The starting design is a 91-residue minibinder that lays a short strand along a strand of its target, a bacterial ACT domain-containing protein, and rests its helices against the neighboring target helix. All structures and binding outcomes here come from computation, and none has been measured.

Target sequence: MSERLELPLHDQRALAKVLTALTRTGCTATSVRANFGDSYSAVITIEGAPLNLRRLTAMISRLISTHQEEYR

Starting design: NNNEKSLEIDISKYLSMLKKAYLKDSFRAIRQQIRIFKREAKKTTDPIEKEKYRFFIRLLRNFIEEVRADRRAAGEEGEEEEEEEEEEEEQ

The predicted pose of the binder on its target:
């Protein structure tokens, strides 16, 4: 199963946490590209079993939500 | 809407290095890559390329810190991973 994720990130710490989550869930990333300028973002193309992809997406969603609230 | 000046940074080719560092709890390769990026940043006269190398350096440092914090908080993951690592053949 392949998924493409566009993630709004505020800084590199969030990106580092996403990269760690990729490794922990055992998903195979085929592309990870980060953009920075006015705002940081990352586009990630991931391949893996549906269950692993669901776990990764949940972890990323929590990282983004928690980071946004703390950073206000 | 795409009127922002952004730099696209491809991290894909470093994913294998990051995975190995996580699994082996060894950051030798990452620290070596940081030294390479520092050297390239000093050689580069293009400010955009210099920012690209500085971005990589900060990212790699943040990754190391995240992995160390994660493993110390879990504690138990280190033991389980060591057992799996001993079975693995190197290629």
């Amino acid at each position: 199963m392949s998924e493409r994720l566009e993630l709004p990130l505020h800084d590199q710490r969030a990106l580092a946490k996403v990269l760690t989550a990729l490794t922990r869930t055992g998903c195979t990333a085929t592309s990870v590209r980060a953009n920075f300028g006015d705002s940081y973002s990352a586009v990630i193309t991931i391949e893996g079993a549906p269950l692993n992809l669901r776990r990764l997406t949940a972890m990323i969603s929590r990282l983004i939500s928690t980071h946004q609230e703390e950073y206000r | 809407n795409n009127n922002e000046k952004s730099l696209e940074i491809d991290i894909s080719k470093y994913l294998s290095m990051l995975k190995k560092a996580y699994l082996k709890d060894s950051f030798r390769a990452i620290r070596q890559q940081i030294r390479i990026f520092k050297r390239e940043a000093k050689k580069t006269t293009d400010p955009i390329e210099k920012e690209k190398y500085r971005f990589f350096i900060r990212l790699l440092r943040n990754f190391i810190e995240e992995v160390r914090a994660d493993r110390r908080a879990a504690g138990e993951e280190g033991e389980e991973e060591e057992e799996e690592e001993e079975e693995e053949e190197e290629q």

Binder L7, I9 and I11 form backbone hydrogen bonds with target F36, A34 and V32. On the binder's third helix, F55, L59 and F63 cover a stretch from target Q12 to T20, and D70 makes a salt bridge with target R24. Below, residues are the binder's unless marked as the target's, and the parent is the best design so far.

The first mutant carries L7A, E8I, D10E and R58E. In the parent, L7 pairs with target F36, E8 and D10 meet target R33, and R58 lies against target Q12. Predicted binding is unchanged, and the parent stays. A7 keeps the backbone bond, and the salt bridge to target R33 passes from position 8 to E10, which may offset its loss.

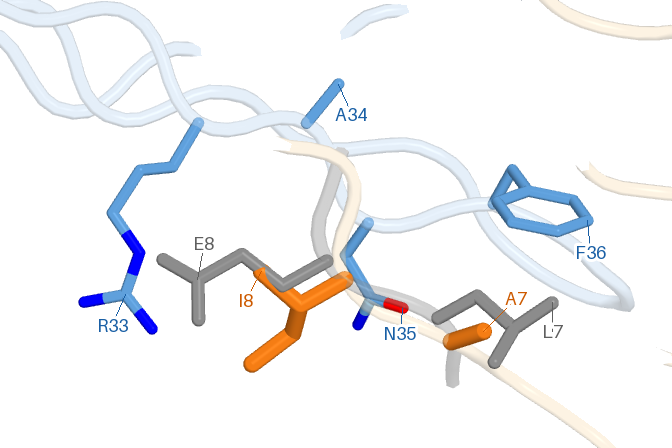
L7A and E8I beside target R33, N35 and F36, with old side chains gray, new ones orange and target residues blue. Throughout, dashed lines are the polar contacts of just the one model drawn; the description keeps to bonds found in a majority of the models.

L7I, L59K and E66M alter the strand and two helix residues: L59 sits on target L15, A16 and L19, and E66 on target A16 and K17. Computed binding goes down sharply, and the edits are dropped. No reliable pose emerges. A lysine charge pressed into that nonpolar patch is a plausible cause.

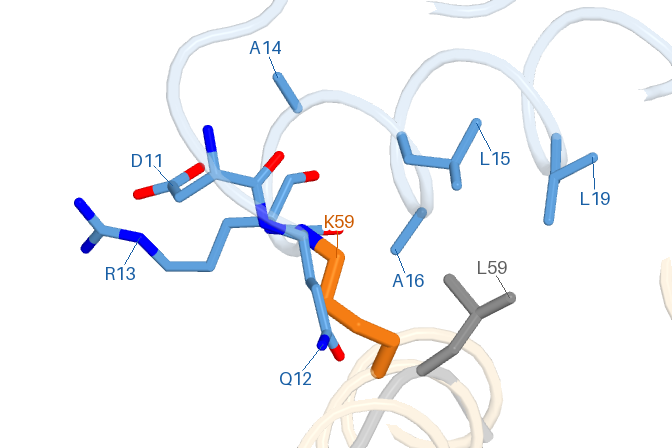
L59K laid onto the parent's pose, near target L15, A16 and L19.

I9T and S12T change the strand residue paired with target A34 and the serine that touches target S31 and bonds to the target V32 backbone. Predicted binding is stronger, so this mutant becomes the parent. Both hydrogen bonds persist, and T9, E51 and K52 now touch target F36. A snugger seat around that ring may explain the gain.

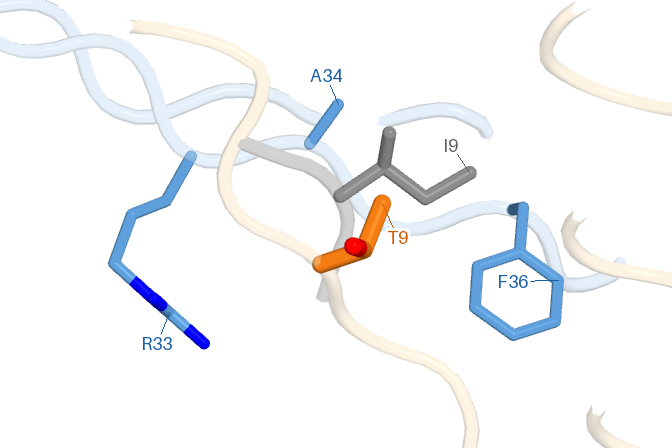
I9T with target R33, A34 and F36.

Next come E8S, K19E, N62L and F63Y. E8 bridges to target R33, K19 grazes target T23, N62 touches target R13, and F63 covers target L19 and T20. The predicted effect is positive, and all four are carried forward. S8 hydrogen-bonds to target R33, E19 rests on target T23, L62 spans target Q12 and R13, and Y63 keeps the old ring's contacts. Broader coverage of the target helix may help, though no edit is isolated.

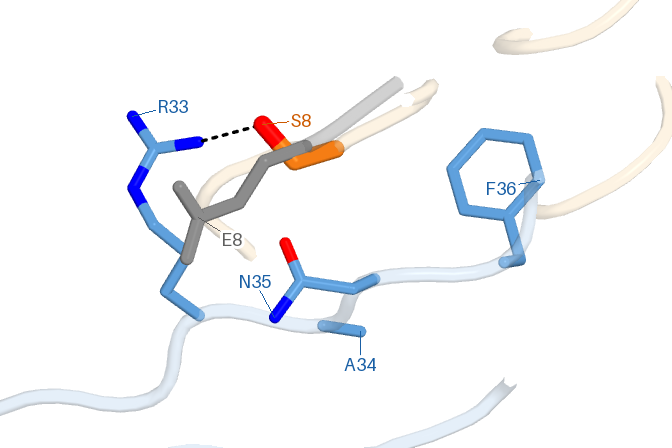
E8S with target R33, A34, N35 and F36.

I11T, L15Q, L18A and L62M replace four leucine or isoleucine side chains. I11 and L15 meet at target V32, L18 brushes target L19, and L62 lies along target Q12 and R13. Predicted binding is much weaker, with no dependable pose, and the parent is kept. Polar groups at 11 and 15 probably spoil the nonpolar cover over target V32.

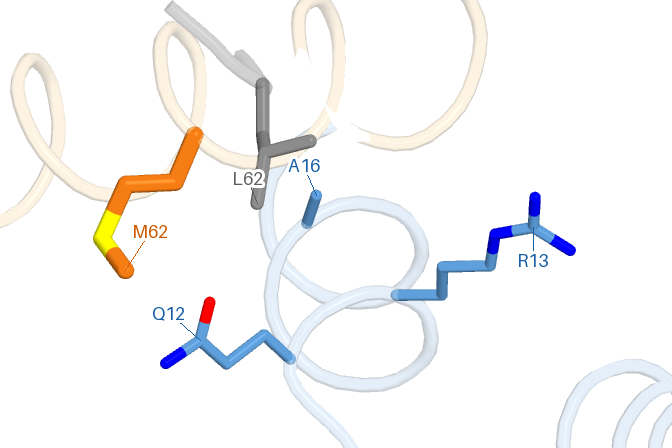
L62M with target Q12, R13 and A16.

T9V, T12S and E19K act on residues touching target F36, S31 and T23, respectively. The set is predicted to be harmless but brings no gain, so it is not adopted. V9, similar in shape to threonine, keeps the same contacts, and S12 keeps its hydrogen bond. The hydroxyl at 9 thus appears dispensable.

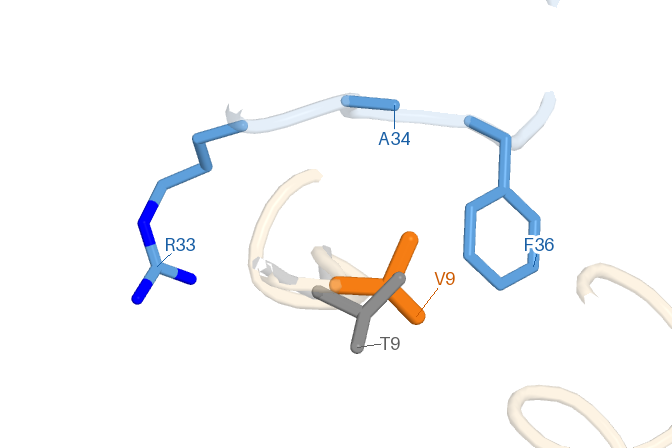
T9V with target R33, A34 and F36.

Another mutant combines D10E, L23V, F55I and Y63H. D10 skims target R33, L23 touches target T23, F55 sits among target Q12, A34 and F36, and Y63 covers target L19 and T20. The predicted effect is strongly negative, and the parent stands. The complex cannot be placed with confidence. Since D10E appeared earlier in a neutral mutant, suspicion falls more on the smaller side chains at 23, 55 and 63.

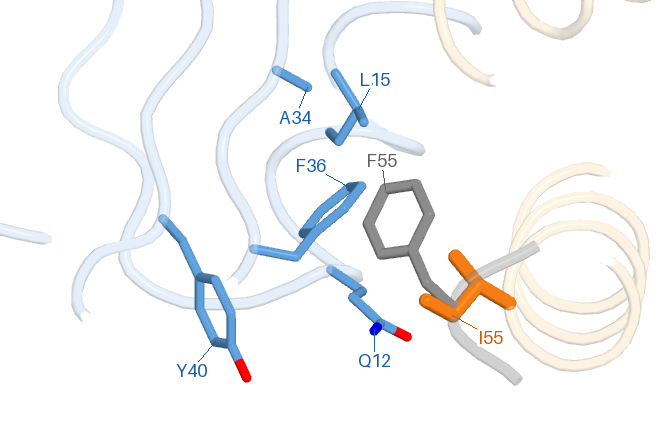
F55I among target Q12, L15, A34 and F36.

F55Y, L62G and D70R edit the third helix where it meets target F36, R13 and R24, respectively. Computed binding falls steeply, leaving no trustworthy pose, and the mutant is set aside. Each edit has a possible cost: a hydroxyl enters a nonpolar site, glycine removes packing and loosens the helix, and arginine replaces a salt bridge with like charges.

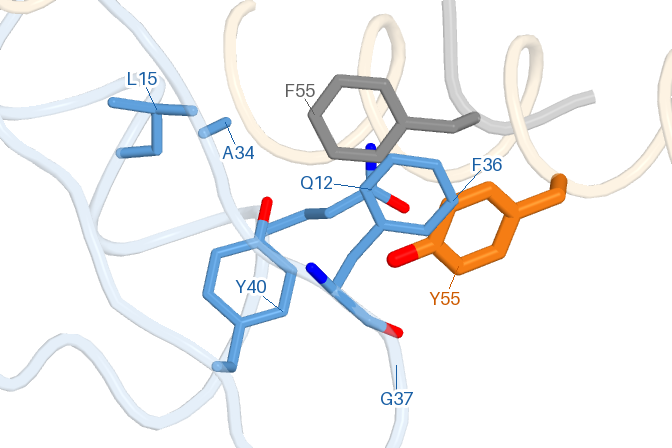
F55Y laid onto the parent's pose, near target Q12, L15, A34 and F36.

In D10L, Y22L, E51Q and Y63L, the two tyrosines both lie on target T20, while D10 and E51 only graze the target strand. Predicted binding is greatly reduced, and the parent remains. The pose shifts: L63 has no lasting contact, L22 holds only target T23, and L7 loses its backbone bond to target F36. The leucines may be too short to stand in for the rings.

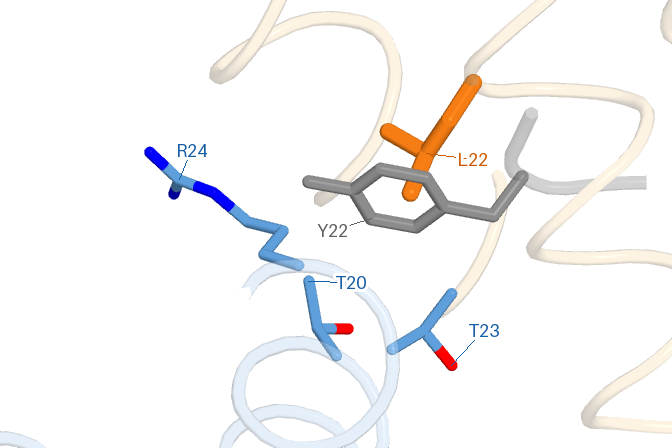
Y22L with target T20, T23 and R24.

L7M, L15A and Y63R change residues that rest on target F36 and G37, A29 and V32, and L19 and T20, respectively. The combination is predicted to be very harmful and is discarded. With no credible pose the cause is uncertain, but alanine would leave a gap over target V32, and arginine would bring charge to target L19.

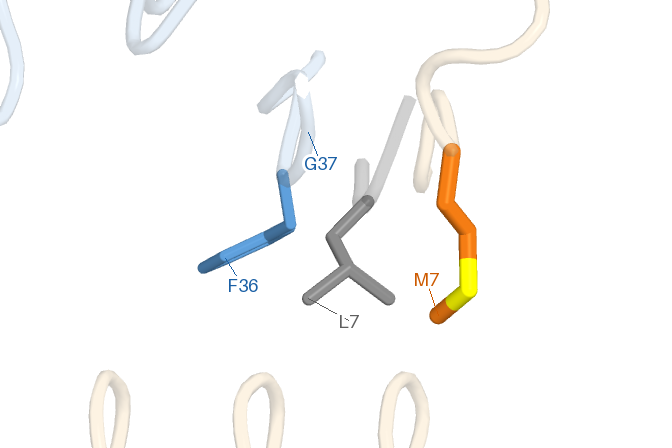
L7M with target F36 and G37.

L7R, E19D and K52P involve the strand residue paired with target F36, a contact with target T23, and a lysine just reaching target F36. Computed binding holds level, so the parent is retained. R7 keeps the strand pairing and also bonds to the target F36 backbone, D19 hydrogen-bonds to target T23, and P52 touches target F36. Tolerance of both alanine and arginine suggests that position 7 works mainly through its backbone.

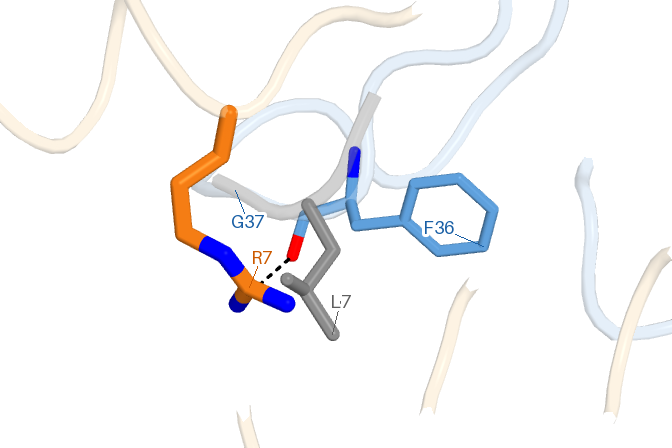
L7R with target F36 and G37.

L59F, L62Y, Y63G and E65M rework the face that covers the target helix from Q12 to T20, including the salt bridge from E65 to target R13. Predicted binding is far weaker, and none is kept. F59 loses target A16, G63 abandons target L19 and T20, and M65 makes no stable contact. The added rings apparently cannot make up for the lost packing and charge pair.

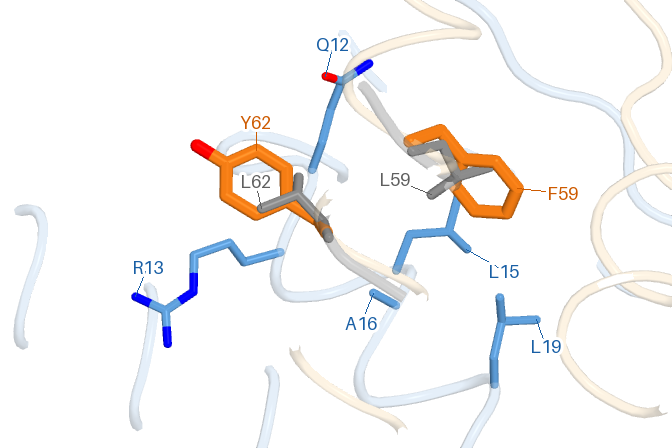
L59F and L62Y with target Q12, R13, L15, A16 and L19.

L7Y, L59E and E66D change the residue beside target F36, the leucine on target L15, A16 and L19, and a glutamate bridging to target R13. Computed binding drops a long way, and the parent holds. No convincing pose is found. As with lysine, a charge at 59 probably suits the nonpolar patch poorly.

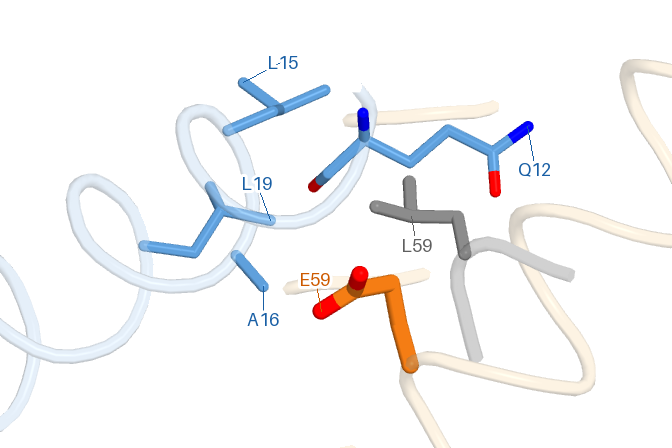
L59E with target Q12, L15, A16 and L19.

E4L, A69R and E79D alter residues with no steady hold on the target. Predicted binding is improved, and this becomes the parent. L4 brushes target G37 and D38, S8 gains a hydrogen bond to target N35, D79 stays clear, and R69 comes near the like charge of target R13. These contacts do not readily explain the gain.

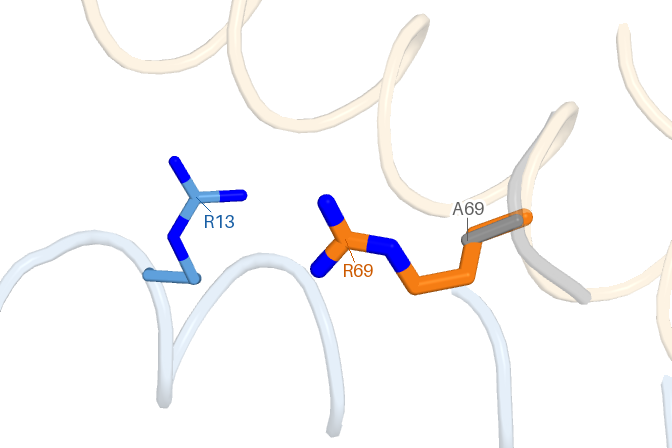
A69R with target R13.

E19Q, L59F and Y63L replace a residue skimming target T23 and the two that share target L19. The predicted effect is heavily negative, so the parent stays. F59 touches the same target residues as leucine did, while L63 gives up target T20 for A16, and L23 loses target T23. A larger 59 beside a smaller 63 may fit the target helix less well.

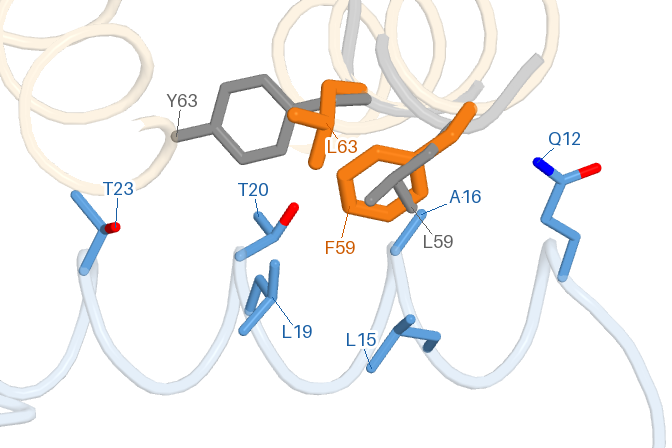
L59F and Y63L with target L15, A16, L19 and T20.

Q32R changes a second-helix residue away from the target, and E51A one that scarcely reaches target F36. Predicted binding is about the same, and neither is taken up here. R32 stays out of contact and A51 remains marginal, so these side chains seem to contribute little.

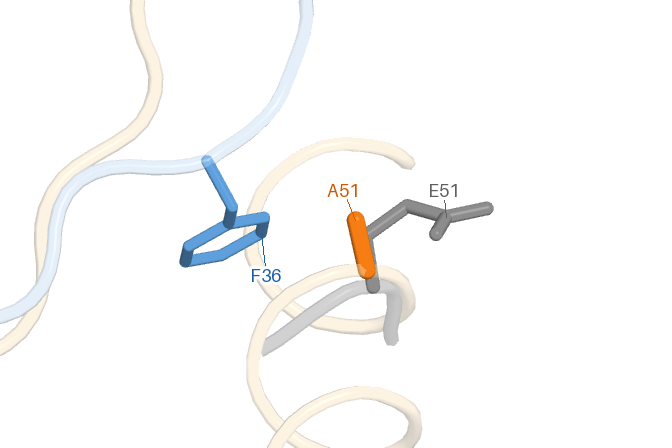
E51A with target F36.

L18R, E19Q, Y22A and L62E affect light contacts with target L19 and T23, the ring on target T20, T23 and R24, and the leucine on target Q12 and R13. Predicted binding is severely reduced, and the mutant is dropped. Its pose is unresolved. Losing the ring and placing a charge near target L19 are both plausible causes.

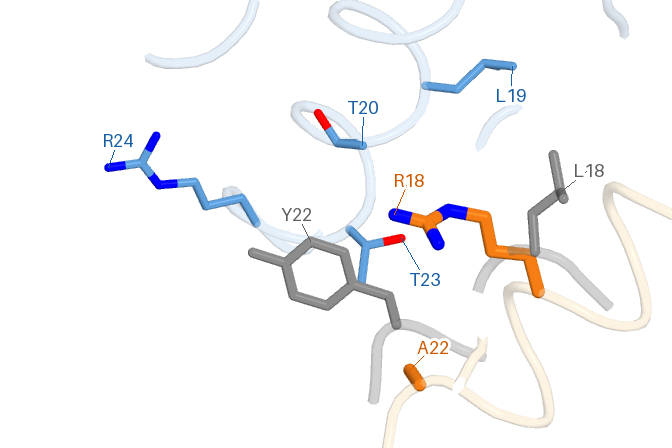
Y22A and L18R laid onto the parent's pose, near target L19, T20, T23 and R24.

K5R and S6N come together with E51A. K5 pairs with target D38 through the backbone, S6 has no regular contact, and E51 grazes target F36. The trio is predicted to be helpful and forms the new parent. R5 keeps the pairing and adds packing and a salt bridge with target D38, while N6 brushes target F36. The salt bridge is the likeliest contributor, although it is not tested alone.

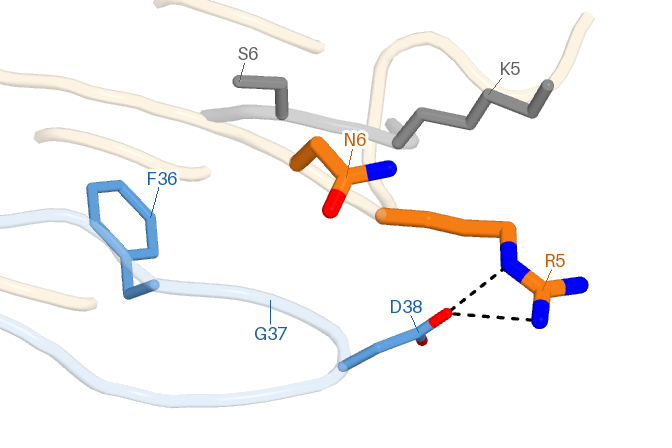
K5R and S6N with target F36, G37 and D38.

L4M, R5Q, Y22M and A51K change the arginine holding target D38, the ring on target T20, T23 and R24, and two marginal residues. Computed binding goes down markedly, and the parent is kept. Q5 lets go of target D38, whereas M22 retains the tyrosine's partners. The lost anchor at 5 may matter, as may the missing ring.

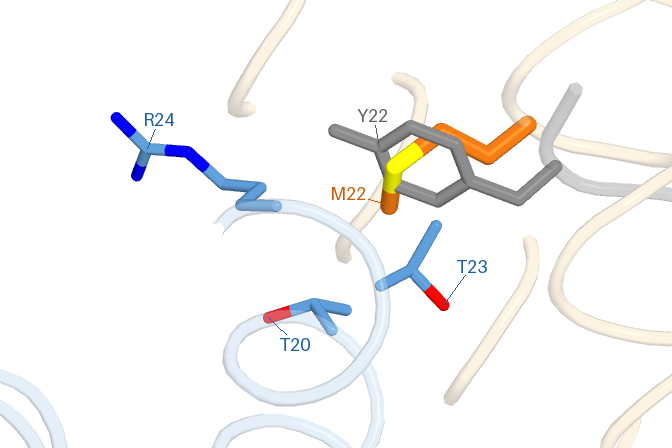
Y22M with target T20, T23 and R24.

The best design is therefore the parent that gained K5R, S6N and E51A. It also carries E4L, E8S, I9T, S12T, K19E, N62L, F63Y, A69R and E79D. Its modelled interface is confident, and its predicted binding is far stronger than that of the starting design.

Final design: NNNLRNLSTDITKYLSMLEKAYLKDSFRAIRQQIRIFKREAKKTTDPIEKAKYRFFIRLLRLYIEEVRRDRRAAGEEGDEEEEEEEEEEEQ

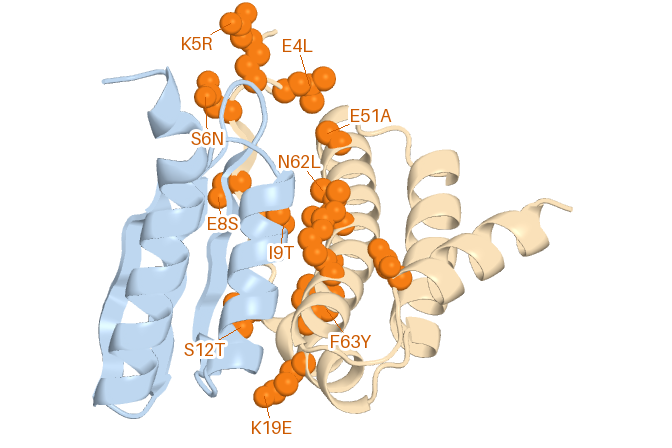
The whole final complex, with the target pale blue, the binder pale orange and side chains that differ from the start as orange spheres.

Against this target, the predictions favor a binder that pairs its backbone at 5, 7, 9 and 11 with target D38, F36, A34 and V32. Side chains at 7 and 9 have some freedom, as do those at 19 and 51. Nonpolar packing is favored from I11 and L15 over target V32, F55 beside target F36, L59 on target L15, A16 and L19, and L62 along target Q12 and R13. Aromatic rings at 22 and 63 suit the surface around target T20. At the rim, the preferred design sets R5 against target D38, E65 and E66 against target R13, and D70 against target R24.

The predictions argue against charge or a bulky ring at 59, small or polar residues at 11 and 15, loss of the rings at 22, 55 and 63, and removal of the rim's salt bridges. Because every mutant combines several edits, these preferences are inferred from recurring patterns and contacts, and are less certain for any single position.